How do you grip a protein surface that offers small hydrophobic side chains and prolines, with charged residues scattered among them? A binder has to cover the greasy parts closely while leaving the charges in acceptable company. That was the problem posed by a site of strands and loops on our target, an Activator of Hsp90 ATPase homologue 1/2-like C-terminal domain-containing protein from Actinomycetota.

Here is the target: MTTPTGEIIRTGQGAALRFEREYAFPPDEVWSALTTPERAGRWLGELSVTGDTARLVLGDTPDEIAELRVVACDRPYRIEVLWTFPGAAPTHLLVTLAPAAADRTALVLVHTFPALEPAHLPGYGCGWQHYLDALGAHLAGAPLPDWADYYPALLEPWRALVPSGG

And here is the starting design, a helical minibinder of 68 residues: SEDFFESDEFIEYLAALKEGAEELKAAFAEKYGLDPDASFDELYAQVKDDEEKLKAYYYMMLAYLKYQ

In silico complex, binder last:
């Protein structure tokens, strides 16, 4: 991995990360990888679901535990989640899937941080880039990418993407 | 569709958006006796332990983001 594959966007007083990806699998298959705890455990982290809420222990940074609350879901095309790391204000995660060419899916991920300046997002950019590459590897049955190739390795390239004074 | 975005509370926040997203955030703060100039972090810190206020915070934040 040699360059960032997403973007940092200024949003009012906060910031967002945006990624676009294409996977060579139909939407139902990508959706299953995103939302089934056993599958998520292979590329993202340990996901424990209770009703509309979940707890996520991220695989490569296991001291980072996120509390998740589903606020909208239209399977297999759209999910919106309140994503809260302990000690910080809630953030908003949007993931959309659309059919692309036969047996392919276009994914868009937008993670909005209303309480953070864009300059604080590069590390999160490295993280999502790694996990979205890991999703592709999981779907293909390939070895997962190595976290060391993303963080801190891509941190300076991601900092160059910070808008306005970046 | 998700009950969250169709709840009466969320619809009331959407109706208040006519003045703008920052005014919506300030109105939320005033309703709960908080500083209308407070940041999202400051507002969250003061409501996170009260279930009713925290739910209202979620509705305000989601409405704010859709306005932007």
């Amino acid at each position: 991995m040699t360059t960032p594959t997403g973007e940092i966007i200024r949003t009012g007083q906060g910031a967002a990360l945006r990624f676009e990806r294409e996977y060579a699998f139909p939407p139902d298959e990508v959706w299953s990888a995103l939302t089934t705890p056993e599958r998520a455990g292979r590329w993202l982290g340990e996901l424990s679901v209770t009703g509309d809420t979940a707890r996520l222990v991220l695989g490569d940074t296991p001291d980072e535990i996120a509390e998740l609350r589903v606020v909208a879901c239209d399977r297999p095309y759209r999910i919106e989640v309140l994503w809260t790391f302990p000690g910080a204000a809630p953030t908003h995660l949007l993931v959309t899937l659309a059919p692309a060419a036969a047996d392919r899916t276009a994914l868009v991920l937008v993670h909005t941080f209303p309480a953070l300046e864009p300059a604080h997002l590069p590390g999160y950019g490295c993280g999502w880039q790694h996990y979205l590459d890991a999703l592709g590897a999981h779907l293909a049955g390939a070895p997962l990418p190595d976290w060391a190739d993303y963080y801190p390795a891509l941190l300076e390239p991601w900092r160059a993407l910070v808008p306005s004074g970046g | 569709s998700e009950d969250f975005f169709e709840s009466d509370e969320f619809i009331e926040y959407l109706a208040a958006l006519k003045e703008g997203a920052e005014e919506l955030k300030a109105a939320f703060a005033e309703k709960y006796g908080l500083d209308p100039d407070a940041s999202f972090d400051e507002l969250y810190a003061q409501v996170k332990d009260d279930e009713e206020k925290l739910k209202a915070y979620y509705y305000m934040m989601l409405a704010y983001l859709k306005y932007q």

Every structure and outcome you will meet was predicted by a computer model, and none was measured. In each round, a script made one or more swaps in the binder, and the result was compared with the baseline, the best design up to that point.

We began with Y44V, which ranked far worse. The binder's Tyr44, in helix 3, had rested against a target loop made of Ala88, Ala89 and Pro90, and with valine the model could no longer place the binder reliably. Aromatic rings sit well on proline, and valine probably lacked the reach to cover it.

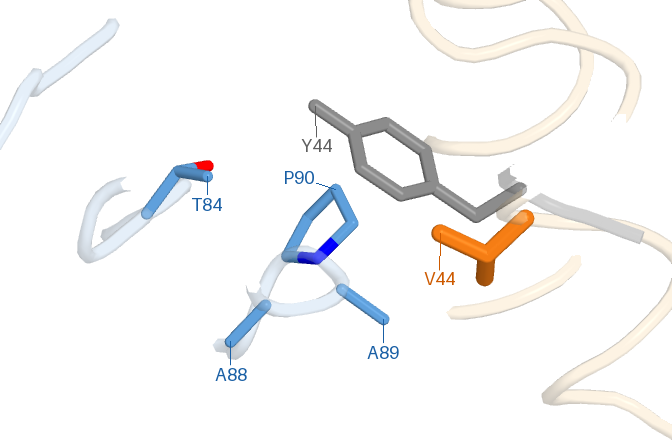
Y44V laid onto the earlier design's pose near target Ala88, Ala89 and Pro90, with the old side chain gray, the new one orange and target residues blue. Each close-up shows one of several predicted models, with close polar atoms joined by dashes; some don't hold up in repeat predictions, and the text doesn't count them.

Round two was D41E, and computed binding dropped steeply. Asp41, also in helix 3, had only grazed the target's Ala89 and Ala115, yet the variant had no dependable pose. The contacts do not explain such a response to one extra methylene.

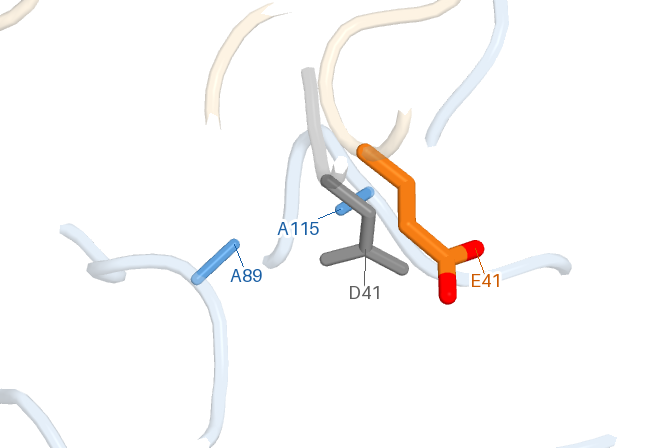
D41E beside target Ala89 and Ala115.

F5W with E22T was predicted to be very damaging. Phe5, in the binder's N-terminal loop, had covered target Val71, Ala72 and Glu80, while Glu22 in helix 2 had hydrogen-bonded to target Gln13. The docking became uncertain, perhaps because tryptophan was too bulky or threonine too short.

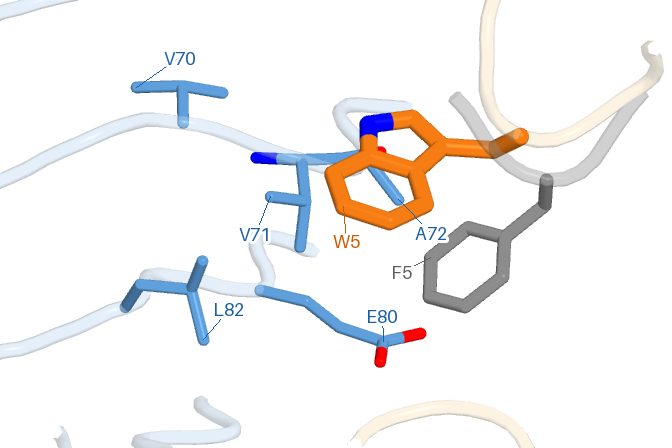
F5W laid onto the earlier pose, near target Val71, Ala72 and Glu80.

Next came E2R and K66E, which left the binder much less likely to bind, by the model. Glu2 had lain against target Val71 and Ala72, close to the like charge of Asp52, and Lys66 in helix 4 had been near target Arg78. Reversing both charges looked sensible on paper, but no convincing complex emerged.

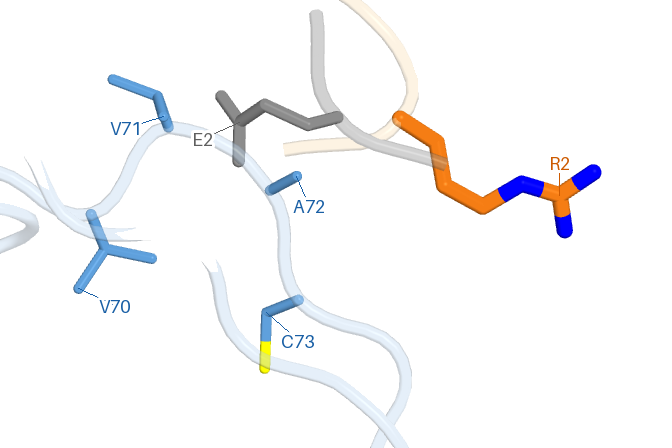
E2R beside target Val70, Val71, Ala72 and Cys73.

Round five combined F4M, L65Q and Q68M, and ranked far below the baseline. Phe4 had leaned on target Val71, Leu65 in helix 4 on His92 and Thr112, and Gln68 had just brushed Gly12. Losing a ring or making position 65 polar might each have unsettled the pose.

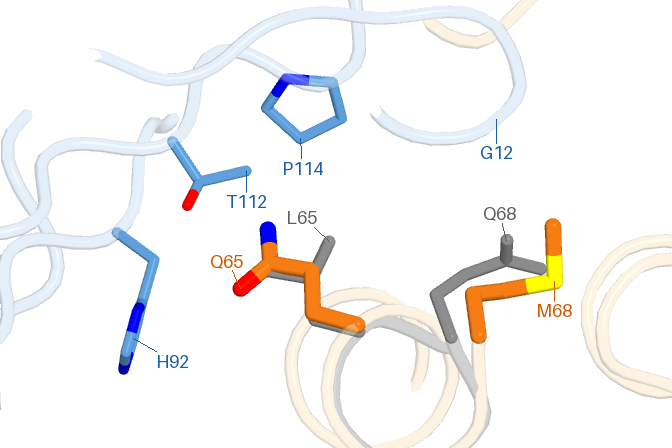
L65Q and Q68M laid onto the earlier pose, near target Gly12, His92, Thr112 and Pro114.

E22A plus L62I was computed to be highly unfavorable, with no trustworthy docking. Alanine could not keep the side-chain hydrogen bond to target Gln13. Isoleucine moved the branch point of Leu62, a helix 4 residue that had fitted against target Val71, Leu82 and His92. Either could have mattered.

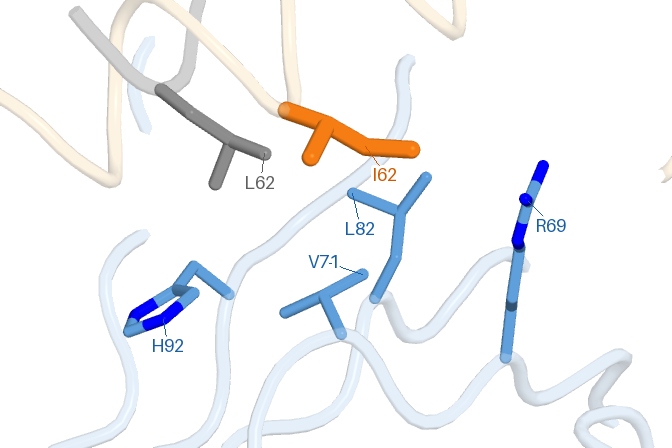
L62I among target Arg69, Val71, Leu82 and His92.

With E2M, D41N and Y64T, computed binding again went a long way down. These swaps removed the charge near target Asp52, neutralized position 41, and shortened a helix 4 tyrosine that had hardly reached target Gln13. Those modest contacts give no clear reason for the pose being lost.

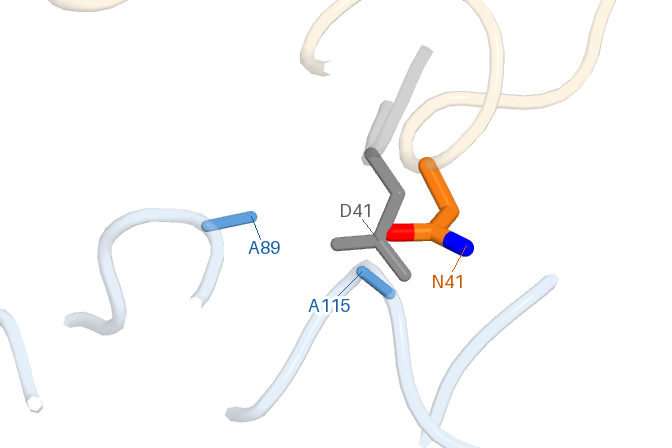
D41N beside target Ala89 and Ala115.

Round eight tried K66M alone, and it ranked much worse, without a settled pose. Methionine removed the like charge near target Arg78, so why no benefit? The target's Glu80 was also nearby, and the lysine may have been useful to it. That would fit the earlier glutamate variant too.

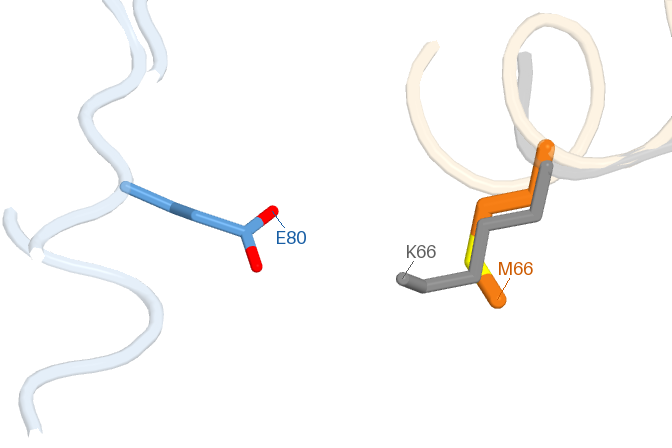
K66M laid onto the earlier pose, beside target Glu80.

The pair E2L and Y58I was predicted to be severely damaging. Leucine removed the acid near target Asp52, while isoleucine replaced a helix 4 ring that had spanned target Leu82 and Pro90. The model found no secure arrangement, and lost aromatic coverage is one plausible cause.

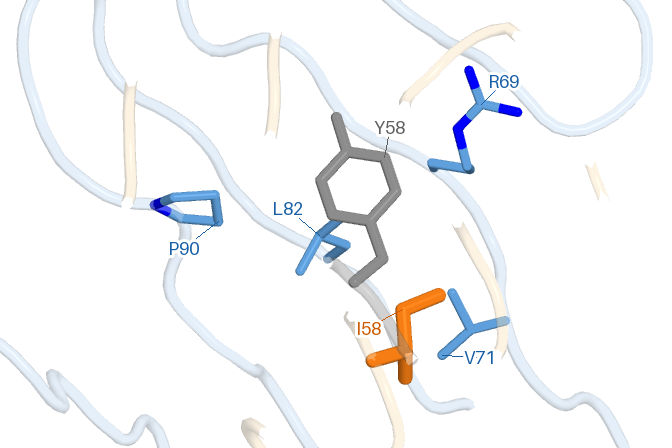
Y58I near target Arg69, Val71, Leu82 and Pro90.

Then E22R, M61D and L65K together made binding far less likely, by the model. Arginine replaced the partner of target Gln13. The other swaps put charges where Met61 had covered target Pro90 and Pro114, and where Leu65 had covered His92 and Thr112. Stripping water from charges is costly, which may be why the pose dissolved.

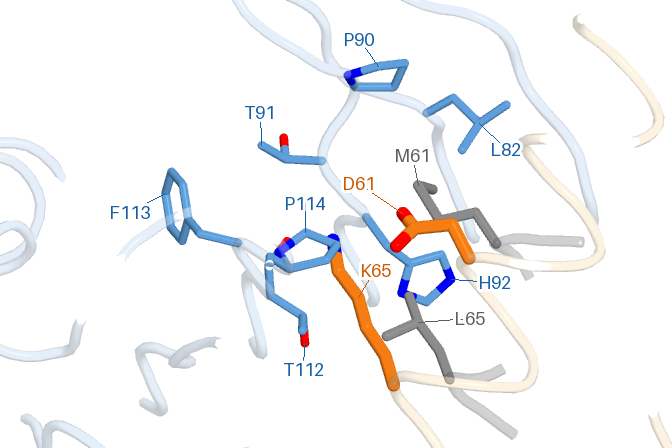
M61D and L65K laid onto the earlier pose, near target Pro90, His92, Thr112 and Pro114.

In round eleven, F5L with K25G ranked far worse and gave no reliable complex. Leucine replaced the ring over target Val71, Ala72 and Glu80. Lys25 had only skimmed target Gln13, but glycine tends to loosen a helix. We could not separate those effects here.

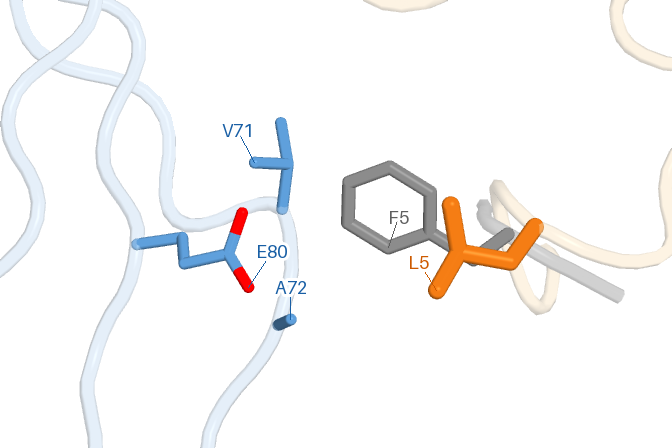
F5L beside target Val71, Ala72 and Glu80.

F5W, K25S and F40D were computed to be strongly unfavorable, again with uncertain docking. Besides enlarging position 5 and shortening position 25, they put an acid in place of Phe40, the helix 3 ring on target Pro114. With even mild swaps having erased the pose, the starting interface, still our baseline, may simply have been marginal.

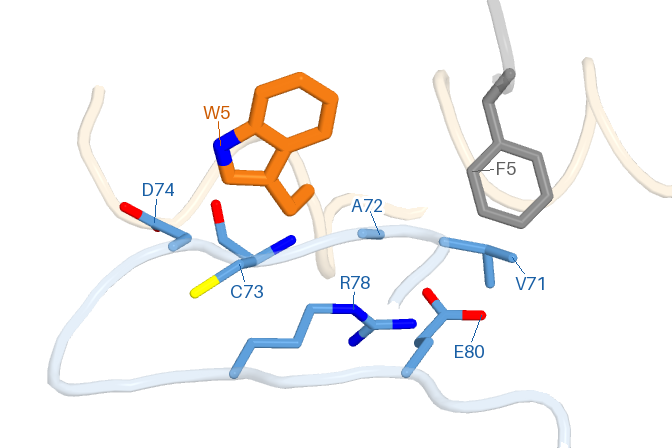
F5W laid onto the earlier pose, near target Val71, Ala72, Arg78 and Glu80.

Round thirteen, L65I, ranked better. Like the leucine, Ile65 lay against target His92 and Thr112, but it also reached Pro114. The two side chains are isomers, so the gain probably came from shape, with branching nearer the backbone suiting this patch. This became the baseline.

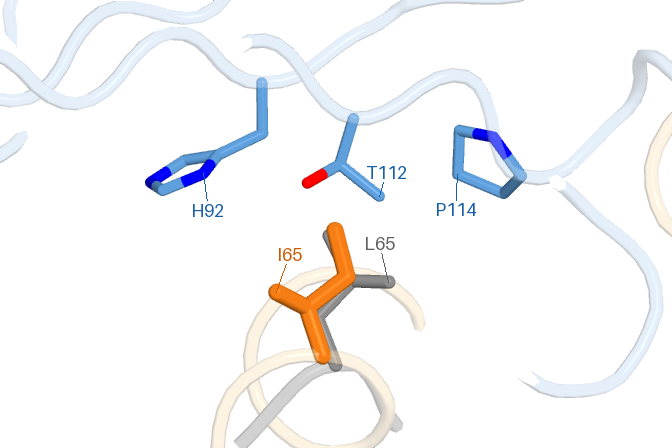
L65I among target His92, Thr112 and Pro114.

On that background, D41E was predicted to be tolerated, ranking about the same. Asp41 now rested on target Ala115, whereas glutamate only grazed Ala89 and Ala115. The swap was not kept. Its contrast with round two suggests that the earlier collapse reflected a fragile design more than a need for aspartate.

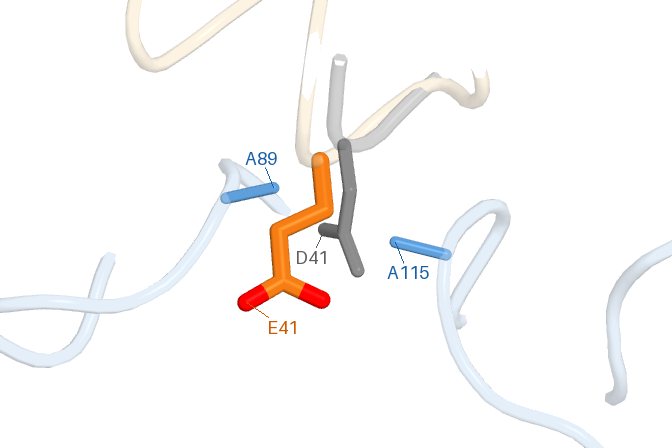
D41E, made in the Ile65 design, beside target Ala89 and Ala115.

Computed binding went up with E2N, D3F and F4W. Asn2 removed the like charge near target Asp52 and made no lasting contact. Phe3 lightly touched target Val71, Ala72 and Cys73, where aspartate had only brushed Val71. Trp4 kept the phenylalanine's contacts with target Arg69 and Val71, added Leu82, and formed a backbone-to-backbone hydrogen bond with Val71.

So the binder's loop had begun to pair with a target strand. No single swap can take the credit, and all three entered the baseline.

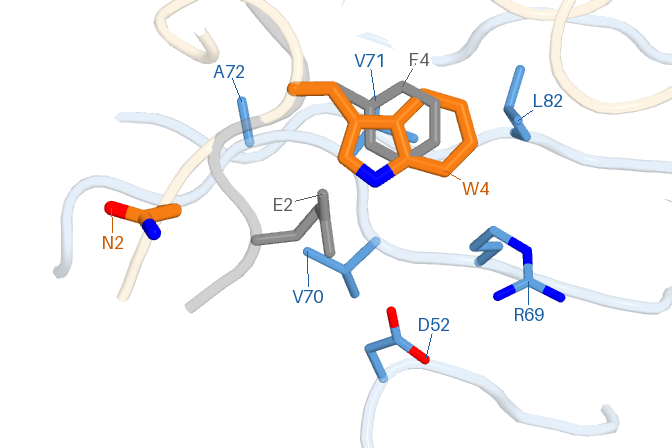
F4W and E2N near target Asp52, Arg69, Val71 and Leu82.

Round sixteen, F3Y with F5L, was predicted to be advantageous. Tyr3 settled against target Asp52, Val70, Val71, Ala72 and Cys73, where phenylalanine had made only glancing contact. Leu5 still covered target Val71, Ala72 and Glu80, and added its own backbone hydrogen bond with Val71. Elsewhere, the binder's Lys25 gained a hydrogen bond to target Gln13, while Leu62 lost touch with target Leu82.

Both swaps were carried forward. Since F5L had also appeared in round eleven, that loss may have come from the glycine or the earlier background.

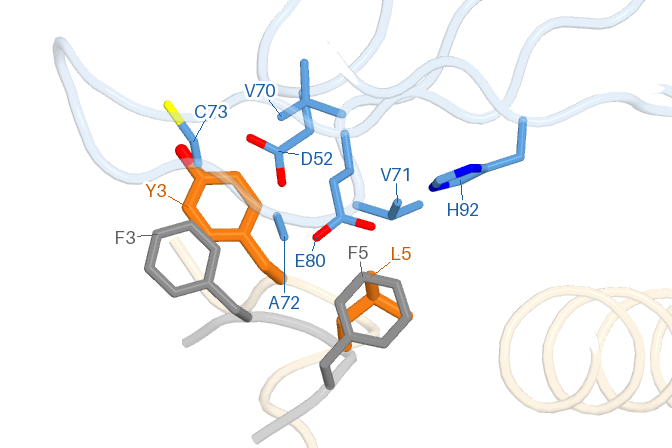
F3Y and F5L near target Asp52, Val70, Val71, Ala72, Cys73 and Glu80.

L5F with Y44L ranked far worse, and the model lost its hold on the pose. The first swap restored a ring where leucine had lain along target Val71 and Ala72. The second removed the ring from target Ala88, Ala89 and Pro90. That echoed Y44V, although this round could not assign the blame.

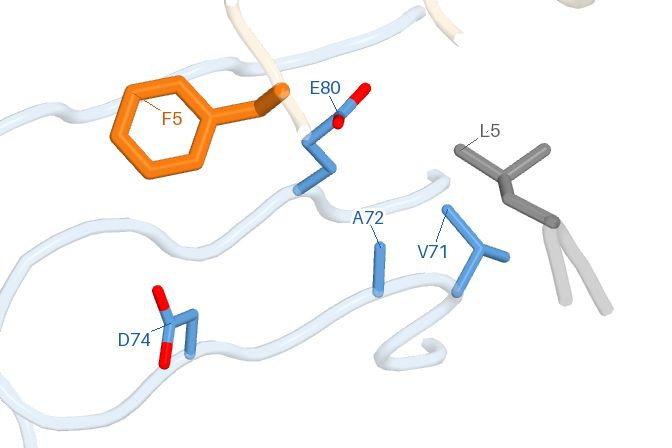
L5F laid onto the earlier pose, near target Val71, Ala72 and Glu80.

W4P sent computed binding sharply down. Proline kept none of the tryptophan's contacts with target Arg69, Val71 and Leu82. Its neighbors suffered too: Tyr3 left target Ala72 and Cys73, and Leu5 lost its backbone bond to Val71. A new contact between binder Gln68 and target Thr11 did not compensate. Proline has no large ring to offer and no backbone NH, so it probably disrupted packing and strand pairing together.

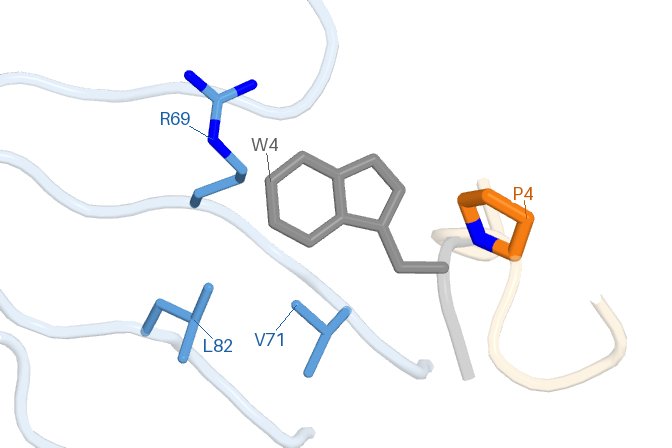
W4P beside target Arg69, Val71 and Leu82.

Round nineteen paired Y3F with E6D, and the binder was less likely to bind, by the model. Phe3 merely grazed target Val71, giving up the tyrosine's broad contact from Asp52 to Cys73. Asp6 lost the glutamate's faint touch on target Cys73. This and round sixteen both suggested that the hydroxyl helped seat the ring, though neither tested it alone.

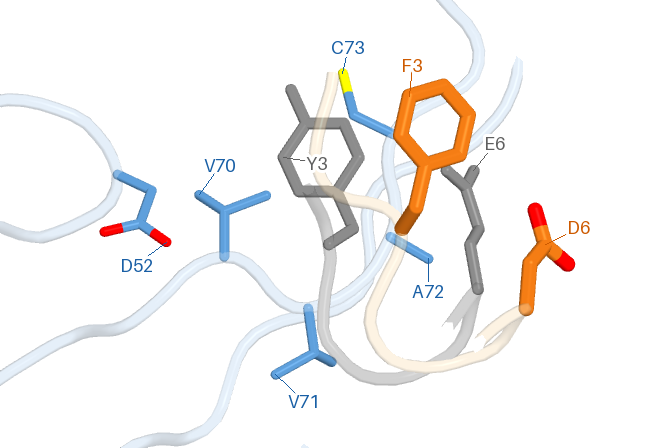
Y3F and E6D near target Asp52, Val70, Val71, Ala72 and Cys73.

The best design overall was therefore the one from round sixteen, carrying E2N, D3Y, F4W, F5L and L65I. It ranked far better than the start, with a confidently predicted interface.

Here is its sequence: SNYWLESDEFIEYLAALKEGAEELKAAFAEKYGLDPDASFDELYAQVKDDEEKLKAYYYMMLAYIKYQ

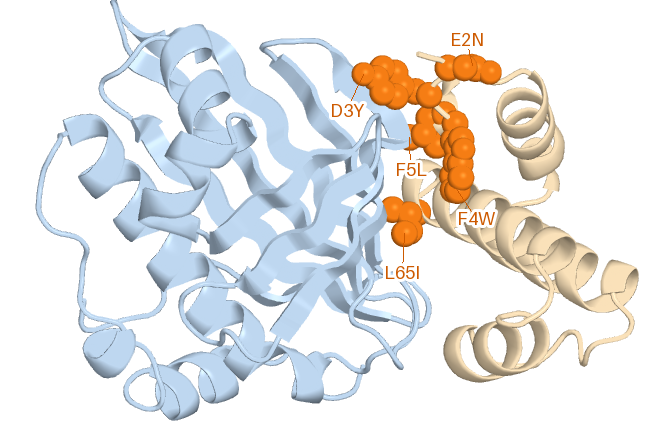
The whole final complex, with the target pale blue, the binder pale orange and the side chains that differ from the start as orange spheres.

So what did this target want? The predictions favored a binder loop running along the strand around target Val71, with backbone hydrogen bonds from positions 4 and 5. That loop had tyrosine at 3, a large aromatic at 4 reaching target Arg69 and Leu82, and leucine at 5, following a neutral residue at 2.

They also favored hydrophobic cover for target Pro90 and Pro114, supplied by binder Phe40, Tyr44, Tyr57, Tyr58 and Met61, with Leu62 and Ile65 against target His92. Single swaps supported the ring at 44 and isoleucine at 65. Around the edge, binder Ser1 hydrogen-bonded to target Asp52, Glu22 and Lys25 did so to Gln13, and Lys66 formed a salt bridge with Glu80 despite the nearby Arg78.

The predictions argued against proline in the pairing loop, aliphatic replacements for Tyr44 and, less directly, charges on the hydrophobic face. They also argued against removing a charge like Lys66 because of one awkward neighbor, before checking what else lay within its reach.